Student: Which surface of the target does the binder cover?

Tutor: The target is a chemotaxis phosphatase CheX-like domain-containing protein from unclassified Deltaproteobacteria. Our 65-residue minibinder lays a strand along one of its strands, with a loop and a helix over the neighbouring helices. All structures and outcomes here are computed, not measured.

Student: The target sequence is: MKTKIEKALEEATISTFEDICFMYPVPELKDIQKNLKLEAAAEVKYRGEFTGKLLIETRGGLFSAIAANILSNDSPGSRQKKDALGEIANIICGNIVPYLGLGGRGYKIESPKSLNKDELLKQKSQAKPLAKVTLNFNQGRVDVKFFVDDNSAAKEKKG

The starting binder is: MERLVAEVREGDVTVRLYETSDGRYYLELDDGRTVILFMSPSFPRRVIERLARVLARQAARRERR

Predicted complex (target, then binder):
């Protein structure tokens, strides 16, 4: 049932957490993981043959754990935590964009942007993602969604 | 002004790390087919170099599956 790009997103998300954070997924533990408190979210936009974005949400203690593992620092600051989550999103996005189009075109992945709850709620009312992944870890839960924009100039805006 | 500060190779994949005049970094990943530019936050050099190596390995695995 999963599409090629949804499988790619799952593999990219797993490998990024394993290779960068040394965090390994655990089986879903029913309602406990579903009830974890939203901790942080980020958005990464990309441009190239196609344009779009990747959204990442973390719940539980994952936000702190990501930064601690990337920086080898048990007490990362608030900015370090935001930067670390953004970099995870960068890396995942970069592993997915090559699956778009015919290749031979470049992509630019813009600087990550931290999202507050209001901004995240606006994102939830948008079009259906092209692919999505949920992973569970001992430290918490991550949800990743990948979107492709309509490239029509007449539809997108007047300018 | 961007300045090349490191280059990492894994198989046919090359990742180049550039430092900007404001002390930030970006990475250019070239997997032989697609060139991807990443705008990274300001991390310690050793951290961003490790991330560059991970990017290269991931891209190489993707090409070789």
């Amino acid at each position: 049932m999963k599409t090629k790009i949804e499988k790619a997103l799952e593999e990219a998300t797993i490998s990024t957490f394993e290779d960068i954070c040394f965090m390994y997924p655990v089986p879903e533990l029913k309602d406990i993981q579903k009830n974890l408190k939203l901790e942080a979210a980020a958005e990464v936009k990309y441009r190239g043959e196609f344009t779009g974005k990747l959204l990442i949400e973390t719940r539980g203690g994952l936000f702190s754990a990501i930064a601690a593992n990337i920086l080898s620092n048990d007490s990362p600051g608030s900015r370090q935590k935001k930067d670390a989550l953004g970099e995870i999103a960068n890396i995942i996005c970069g592993n997915i964009v090559p699956y778009l189009g015919l290749g031979g075109r470049g992509y630019k992945i813009e600087s990550p942007k931290s999202l507050n709850k209001d901004e995240l709620l606006k994102q939830k009312s948008q079009a259906k993602p092209l692919a999505k992944v949920t992973l569970n870890f001992n430290q918490g839960r991550v949800d990743v969604k990948f979107f492709v924009d309509d490239n029509s100039a007449a539809k997108e805006k007047k300018g | 002004m961007e300045r090349l500060v490191a280059e990492v190779r894994e198989g046919d994949v090359t990742v180049r790390l550039y430092e900007t005049s404001d002390g930030r970094y970006y990475l250019e990943l070239d997997d032989g087919r697609t060139v991807i530019l990443f705008m990274s936050p300001s991390f310690p050099r050793r951290v961003i170099e490790r991330l560059a190596r991970v990017l290269a390995r991931q891209a190489a695995r993707r090409e070789r599956r």

I'll name mutations in the binder and their contacts on the target, comparing each candidate with the baseline, the best design so far.

Take Ile36Arg/Phe38Val/Arg50Glu. Ile36 packs against target Val97, Pro98, Tyr107 and Ile109, Phe38 against Asn90, Gly94 and Ile109, and Arg50 hydrogen-bonds to the Ile20 and Ile70 backbones. How does predicted affinity change?

Tutor: It falls. The binder shifts, its strand pairing with target Tyr107 and Ile109 slips by one residue, and Glu50 finds no lasting partner. Burying arginine's charge in a hydrophobic patch may be costly.

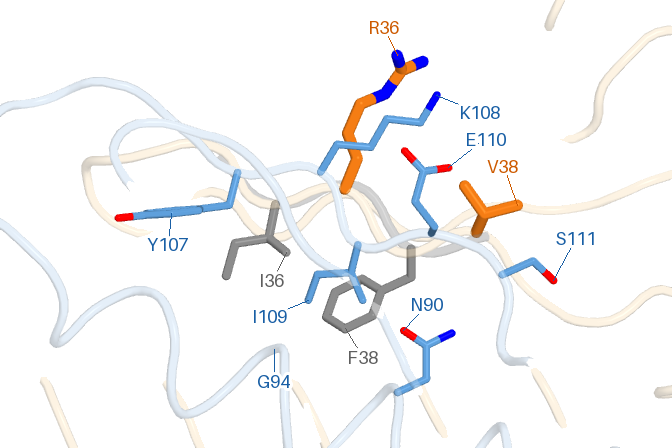
Phe38Val and Ile36Arg near target Asn90, Tyr107 and Ile109, with old side chains gray, new ones orange and target residues blue. Dashes in these pictures mark polar contacts in a single prediction; the text goes by what most predictions agree on, which may be fewer bonds.

Student: Loop residue Pro44 only grazes target Leu71. What is the impact of Pro44Met on the bound state?

Tutor: It is predicted to be greatly destabilised, with no reliable pose. So slight a contact hardly explains that; proline's rigidity may shape the loop.

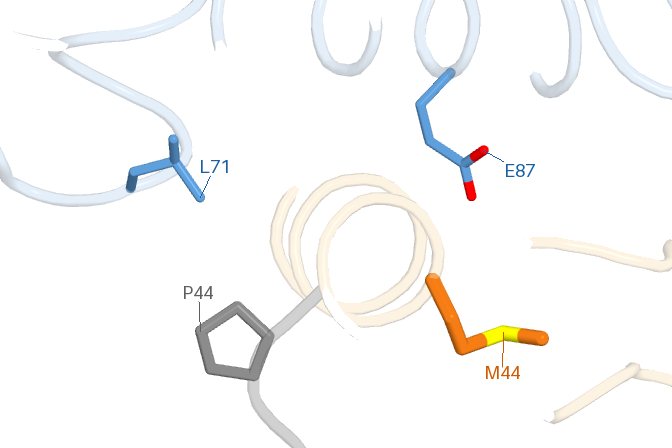
Pro44Met, overlaid on the earlier pose, near target Leu71 and Glu87.

Student: Ile36Glu/Pro44Val/Arg61His replaces that proline, the isoleucine against target Val97 and Pro98, and an arginine salt-bridged to Asp19. True or false: binding changes very little.

Tutor: False; predicted binding deteriorates sharply, and no trustworthy pose emerges. Losing the proline might suffice, though the other mutations could contribute.

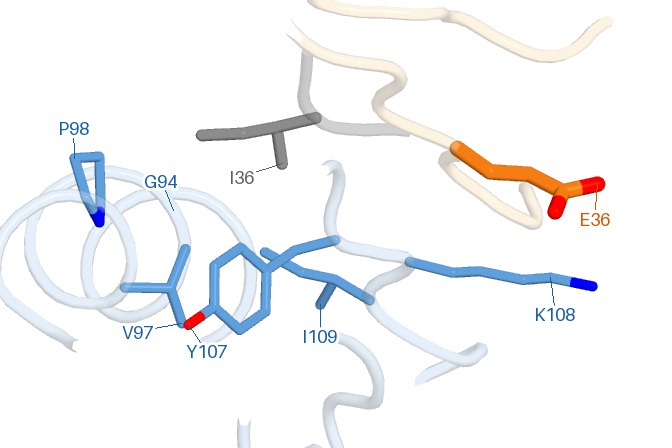
Ile36Glu, overlaid on the earlier pose, near target Val97, Pro98 and Tyr107.

Student: In Glu7Thr/Leu55Tyr, Glu7 has no regular target contact and helix residue Leu55 just brushes Ile91. What happens to affinity?

Tutor: The prediction is a rise, making this the baseline. Tyr55 lies against target Ile91, Gly94 and Asn95 and hydrogen-bonds to the Gly94 backbone. Glycine leaves room for a ring, so tyrosine is the likelier contributor; Thr7 stays out of contact.

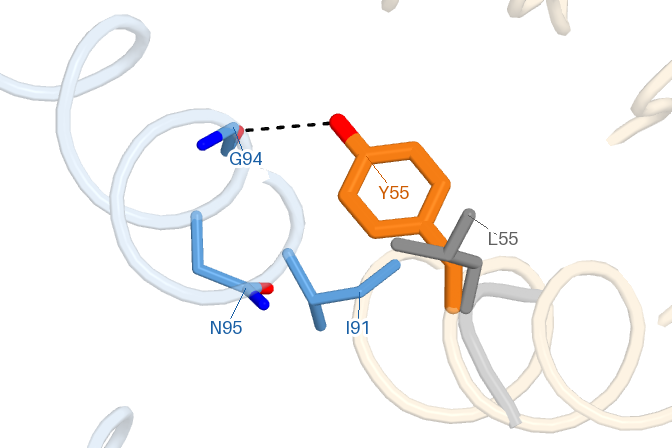
Leu55Tyr beside target Ile91, Gly94 and Asn95.

Student: Ile36Ala/Tyr55Asn/Gln58Arg changes that tyrosine, Ile36, now against target Asn90 and Ile109, and Gln58, which hydrogen-bonds to Ser15, Thr16 and Asn95. How does the bound state fare?

Tutor: It is strongly destabilised in the model. Ala36 loses contact and Asn55 keeps only target Ile91. Arg58 bridges to Asp19, but Arg61 stops doing so. Swapping bridges probably cannot repay the lost packing.

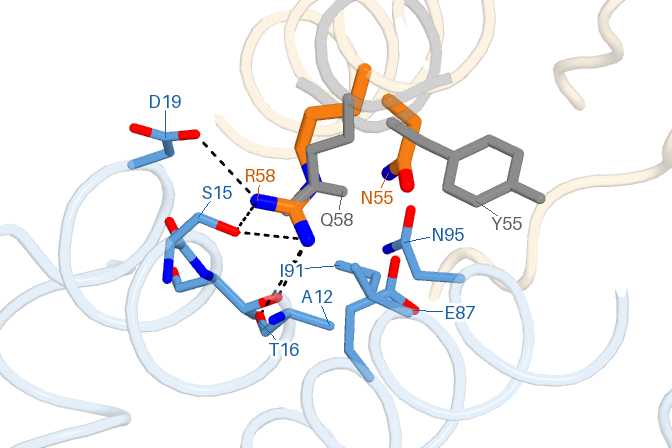
Gln58Arg and Tyr55Asn near target Thr16, Asp19, Ile91 and Asn95.

Student: Met39Leu/Tyr55Lys also replaces the ring, along with Met39, which touches target Pro112 and bonds through its backbone to Glu87. Is it true that little changes?

Tutor: No; computed binding is far weaker. The pose moves and Leu39 scarcely reaches target Glu87. Lys55 gains a salt bridge there and a hydrogen bond to Asn90, but leaves Gly94 and Asn95, which seem to suit a flat ring.

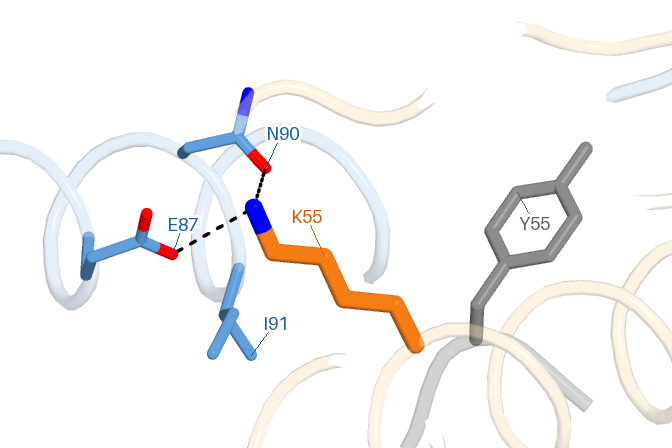
Tyr55Lys near target Glu87, Asn90 and Ile91, with the old binder overlaid on the new pose.

Student: How does Leu37Ala/Arg61Gln/Arg65Leu affect affinity? Leu37 packs against target Lys108 and Glu110, while the arginines pair with Asp19 and Glu11 respectively.

Tutor: It probably lowers it. Ala37 preserves the backbone bonds but loses target Lys108, and both salt bridges vanish. Those acidic residues plausibly favor positive partners.

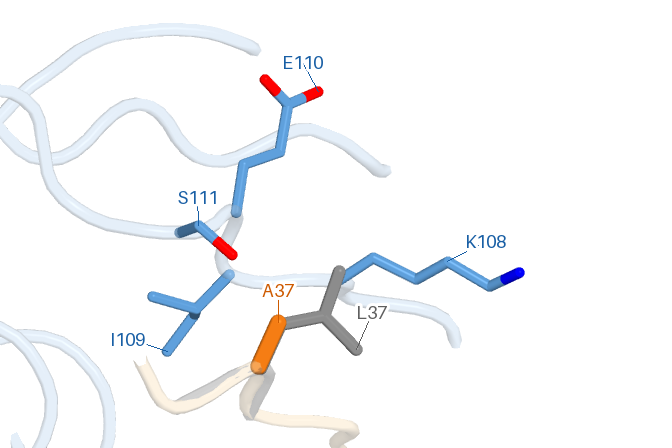
Leu37Ala beside target Lys108, Ile109 and Glu110.

Student: And the bound state with Leu37Val/Tyr55Leu, altering the leucine over target Lys108 and the ring over Gly94?

Tutor: It is predicted to be less stable. Val37 pairs with the target strand but loses its side-chain packing, and Leu55 reaches only Ile91. Both replacements may be too small.

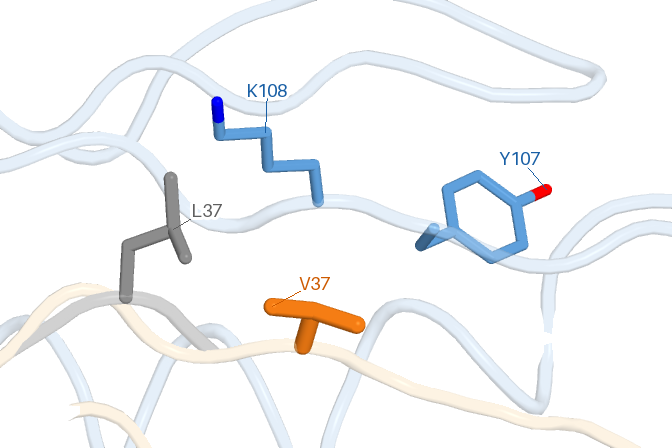
Leu37Val beside target Tyr107 and Lys108, with the old binder overlaid on the new pose.

Student: Next is Arg33Thr/Ser40Gln/Phe43Arg. Arg33 contacts target Gly103, Arg105 and Gly106, Ser40 skims Glu87, and Phe43 nestles among Ile70, Leu71, Asp83, Ala84 and Glu87. True or false: binding hardly moves.

Tutor: False; modelled binding weakens. Thr33 bonds to the target's Gly106 and Tyr107 backbones and Gln40 touches Arg79, but Arg43 makes no lasting contact. Vacating that partly hydrophobic pocket is a likely cost.

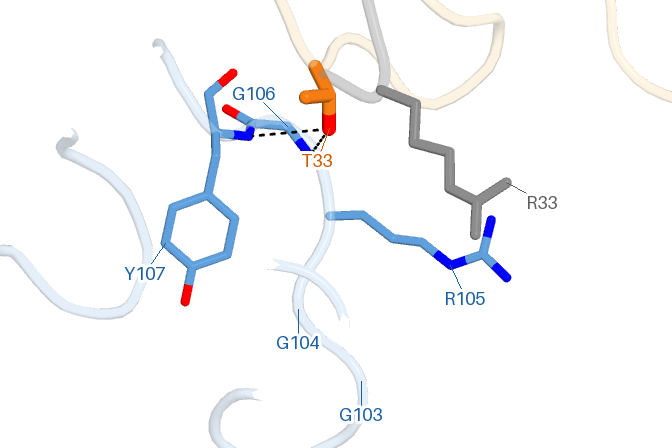
Arg33Thr beside target Gly103, Arg105, Gly106 and Tyr107.

Student: What does Ser40Phe/Phe43Trp do to affinity, changing the serine near target Glu87 and the same pocket residue?

Tutor: It probably leaves it about unchanged, so the baseline stays. Trp43 keeps phenylalanine's partners and Phe40 rests on target Glu87. The pocket apparently tolerates extra bulk without rewarding it.

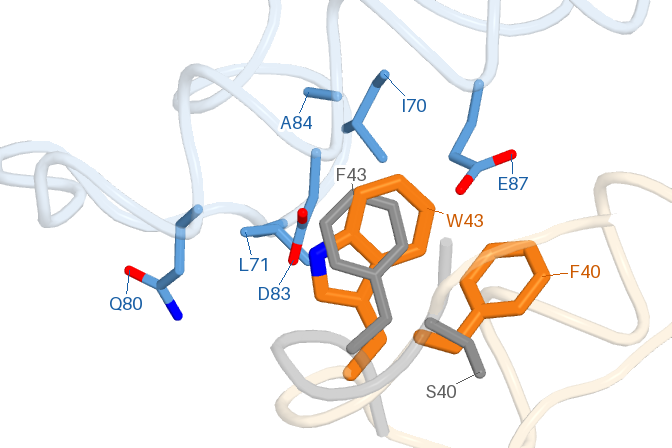
Phe43Trp and Ser40Phe near target Ile70, Leu71, Asp83 and Glu87.

Student: Phe38 now lies against target Glu87, Asn90 and Ile91, and Leu51 against Ile20 and Glu87. How would you characterise the bound state with Phe38Met/Leu51Val?

Tutor: The model has it destabilised. Met38 retains only target Glu87, while Val51 trades Glu87 for Ile91. These contacts don't settle which mutation is responsible.

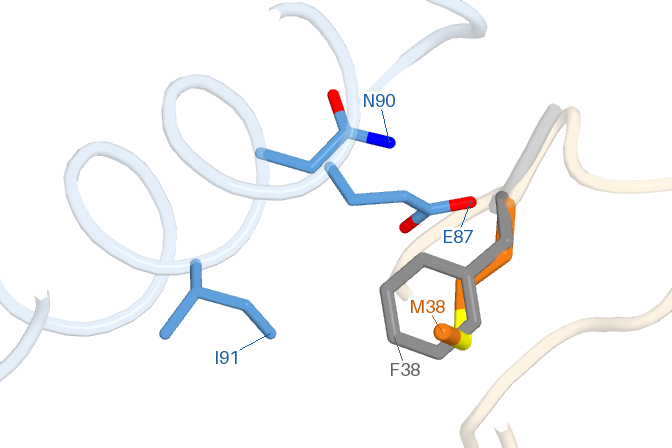
Phe38Met near target Glu87, Asn90 and Ile91.

Student: Pro41Asp/Phe43Ala/Arg61Val changes a proline grazing target Asp83, the pocket residue by Leu71, and Asp19's partner. True or false: the effect is minimal.

Tutor: False; predicted binding drops steeply and the binder shifts. Asp41 forms a salt bridge with target Arg79, but Ala43 hardly reaches Leu71 and Val61 loses Asp19. The emptied pocket and broken bridge probably outweigh the gain.

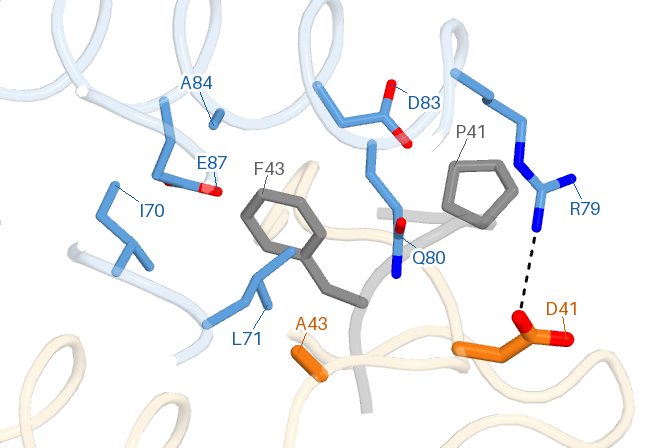
Phe43Ala and Pro41Asp near target Leu71, Arg79 and Asp83.

Student: How does Phe38Ile/Met39Asp/Phe43Leu change affinity? It replaces the rings by target Ile91 and Leu71, and the methionine on Pro112.

Tutor: It probably raises it, and this becomes the baseline. The mutated residues actually touch less: Ile38 keeps target Glu87, Leu43 keeps Leu71 and Asp83, and Asp39 makes only glancing contacts. However, binder Ser42 gains hydrogen bonds to the target's Arg79 and Gln80 backbones. The loop may seat better, though no single mutation can take credit.

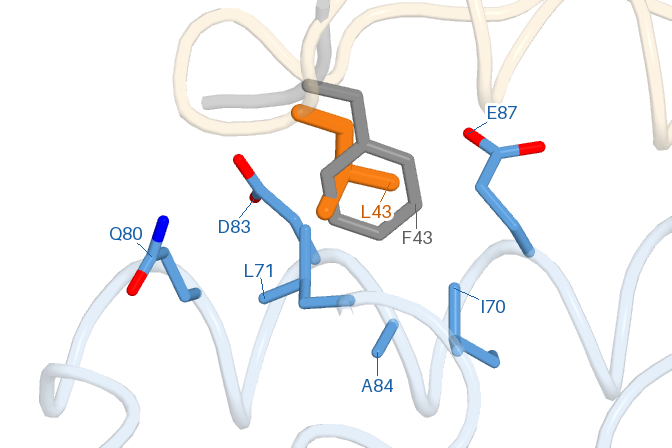
Phe43Leu near target Leu71, Asp83 and Ala84.

Student: Strand residue Thr34 only brushes target Leu102, Tyr107 and Ile109. What does Thr34Tyr do to the bound state?

Tutor: It is predicted to stabilise it, and we carry it forward. Tyr34 packs against target Val97, Pro98 and Tyr107. Covering this hydrophobic patch likely explains the gain, even though binder Tyr55 loses its hydrogen bond to Gly94.

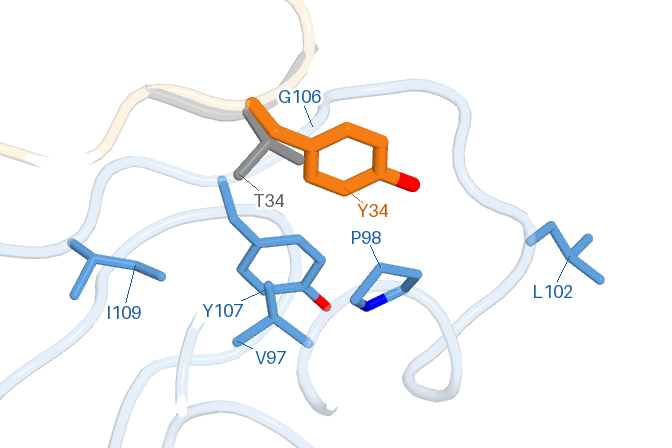
Thr34Tyr beside target Val97, Pro98 and Tyr107.

Student: Consider Arg33Gln/Asp39Lys/Val54Thr. Arg33 touches target Gly106 and pairs with Tyr107, Asp39 skims Asp83, Glu87 and Ser111, and Val54 covers Asp19 and Ile20. Is binding much the same?

Tutor: No, it is predicted to deteriorate. Gln33 keeps the pairing but loses target Gly106, Thr54 loses Asp19, and Lys39 contacts Glu87 and Ser111 without a salt bridge. A polar threonine against Ile20 may contribute.

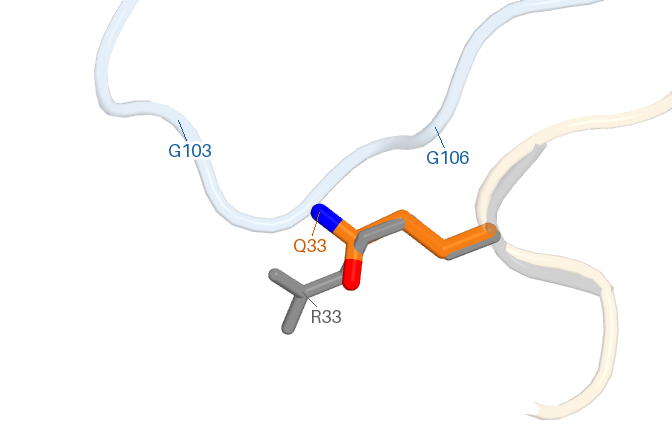
Arg33Gln near target Gly103 and Gly106.

Student: Leu43 sits on target Leu71 and Asp83, Leu51 on Ile20, Glu87 and Ile91, and Arg62 on Asn95 and Tyr99. What about affinity with Leu43Arg/Leu51Met/Arg62Lys?

Tutor: Predicted affinity falls greatly, with no dependable pose to inspect. Arginine at 43 is again suspect, but its effect isn't isolated.

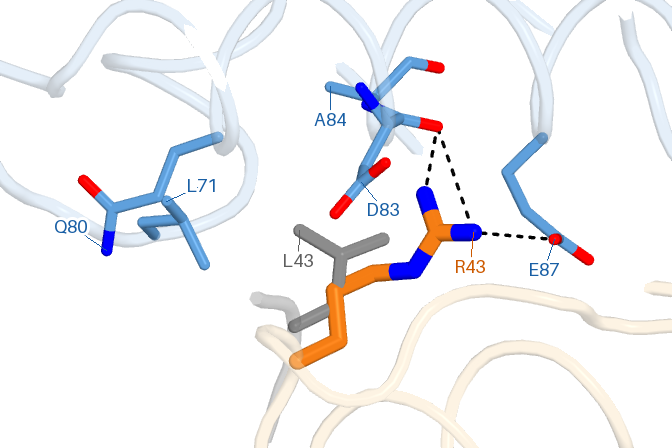
Leu43Arg near target Leu71, Asp83 and Ala84.

Student: Pro41 is just within reach of target Asp83. How does Pro41Asn affect the bound state?

Tutor: It is destabilised in the prediction. Asn41 makes the same faint contact, so contacts offer no explanation. Proline may help hold the loop's shape.

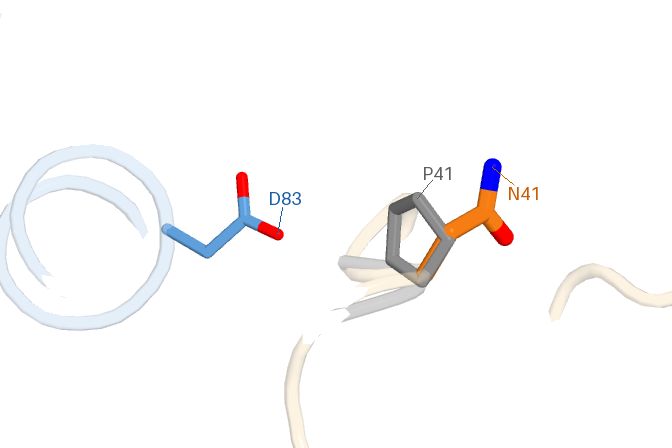
Pro41Asn beside target Asp83.

Student: In Ile38Arg/Asp39Leu/Arg50Phe, Ile38 rests on target Glu87, Asp39 grazes it, and Arg50 bonds to the Ile20 backbone and touches Phe22. True or false: little changes.

Tutor: False; computed binding is much weaker, although Arg38 salt-bridges to target Glu87. Leu39 remains peripheral, Phe50 touches Ile20 but cannot hydrogen-bond, and binder Ile36 and Leu37 lose some packing. Arginine may crowd the strand.

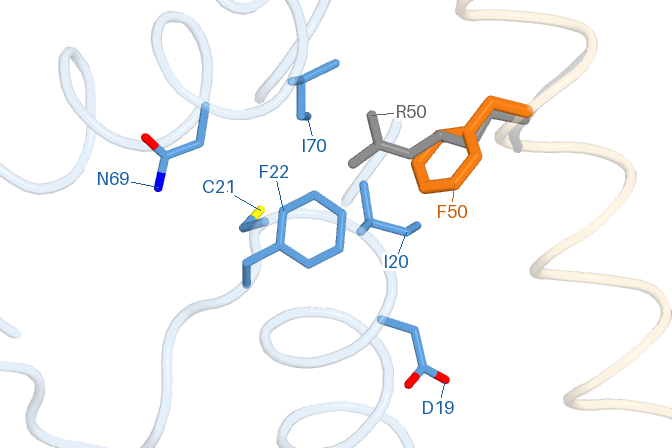
Arg50Phe near target Ile20, Phe22 and Ile70.

Student: Ile38Arg/Ser40Gly/Ser42Gly changes that isoleucine and both loop serines. Ser40 hydrogen-bonds to target Glu87, and Ser42 to Arg79, Gln80 and Asp83. Where does affinity go?

Tutor: Far down, by prediction. Arg38 and Gly42 bond only through their backbones, to target Glu87 and Asp83 respectively, and Gly40 scarcely touches Asp83. Glycines remove the hydroxyls and probably loosen the loop.

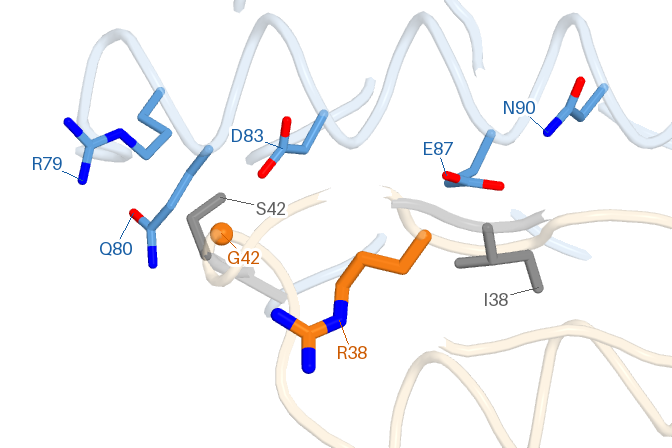
Ser42Gly and Ile38Arg near target Arg79, Gln80, Asp83 and Glu87.

Student: Which design comes out best overall?

Tutor: The one carrying Glu7Thr/Thr34Tyr/Phe38Ile/Met39Asp/Phe43Leu/Leu55Tyr. It is predicted to bind far better than the start, with a confidently modelled interface.

Its sequence is: MERLVATVREGDVTVRLYETSDGRYYLELDDGRYVILIDSPSLPRRVIERLARVYARQAARRERR

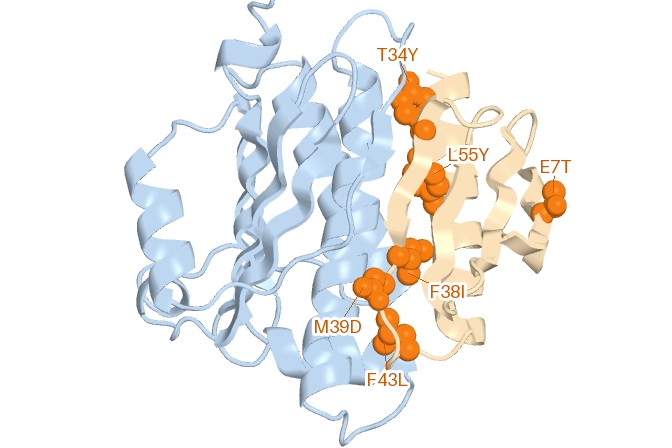
The final complex, with the target pale blue, the binder pale orange and side chains differing from the start as orange spheres.

Student: So what does this target want from a binder?

Tutor: The predictions favor a strand paired with target Tyr107 and Ile109, carrying tyrosine at 34 over Val97 and Pro98, and sizeable hydrophobic residues at 36 to 38. In the loop, they favor prolines at 41 and 44, serines bonding to the target's Arg79 to Glu87 stretch, and leucine or an aromatic ring at 43 against Leu71.

On the binder's helix, they favor Leu51 and Val54 over target Ile20, and Tyr55 over Ile91 and Gly94. Around these, Arg50 bonds to the target's Ile20 backbone, Gln58 and Arg62 to Asn95, and Arg61 and tail residue Arg65 pair with Asp19 and Glu11.

They disfavor replacing the loop prolines, shrinking Tyr55, putting charge at 36, 38 or 43, and trading packing for a new salt bridge. Much of this rests on combined mutations; only Tyr34 and the two prolines have evidence from single changes.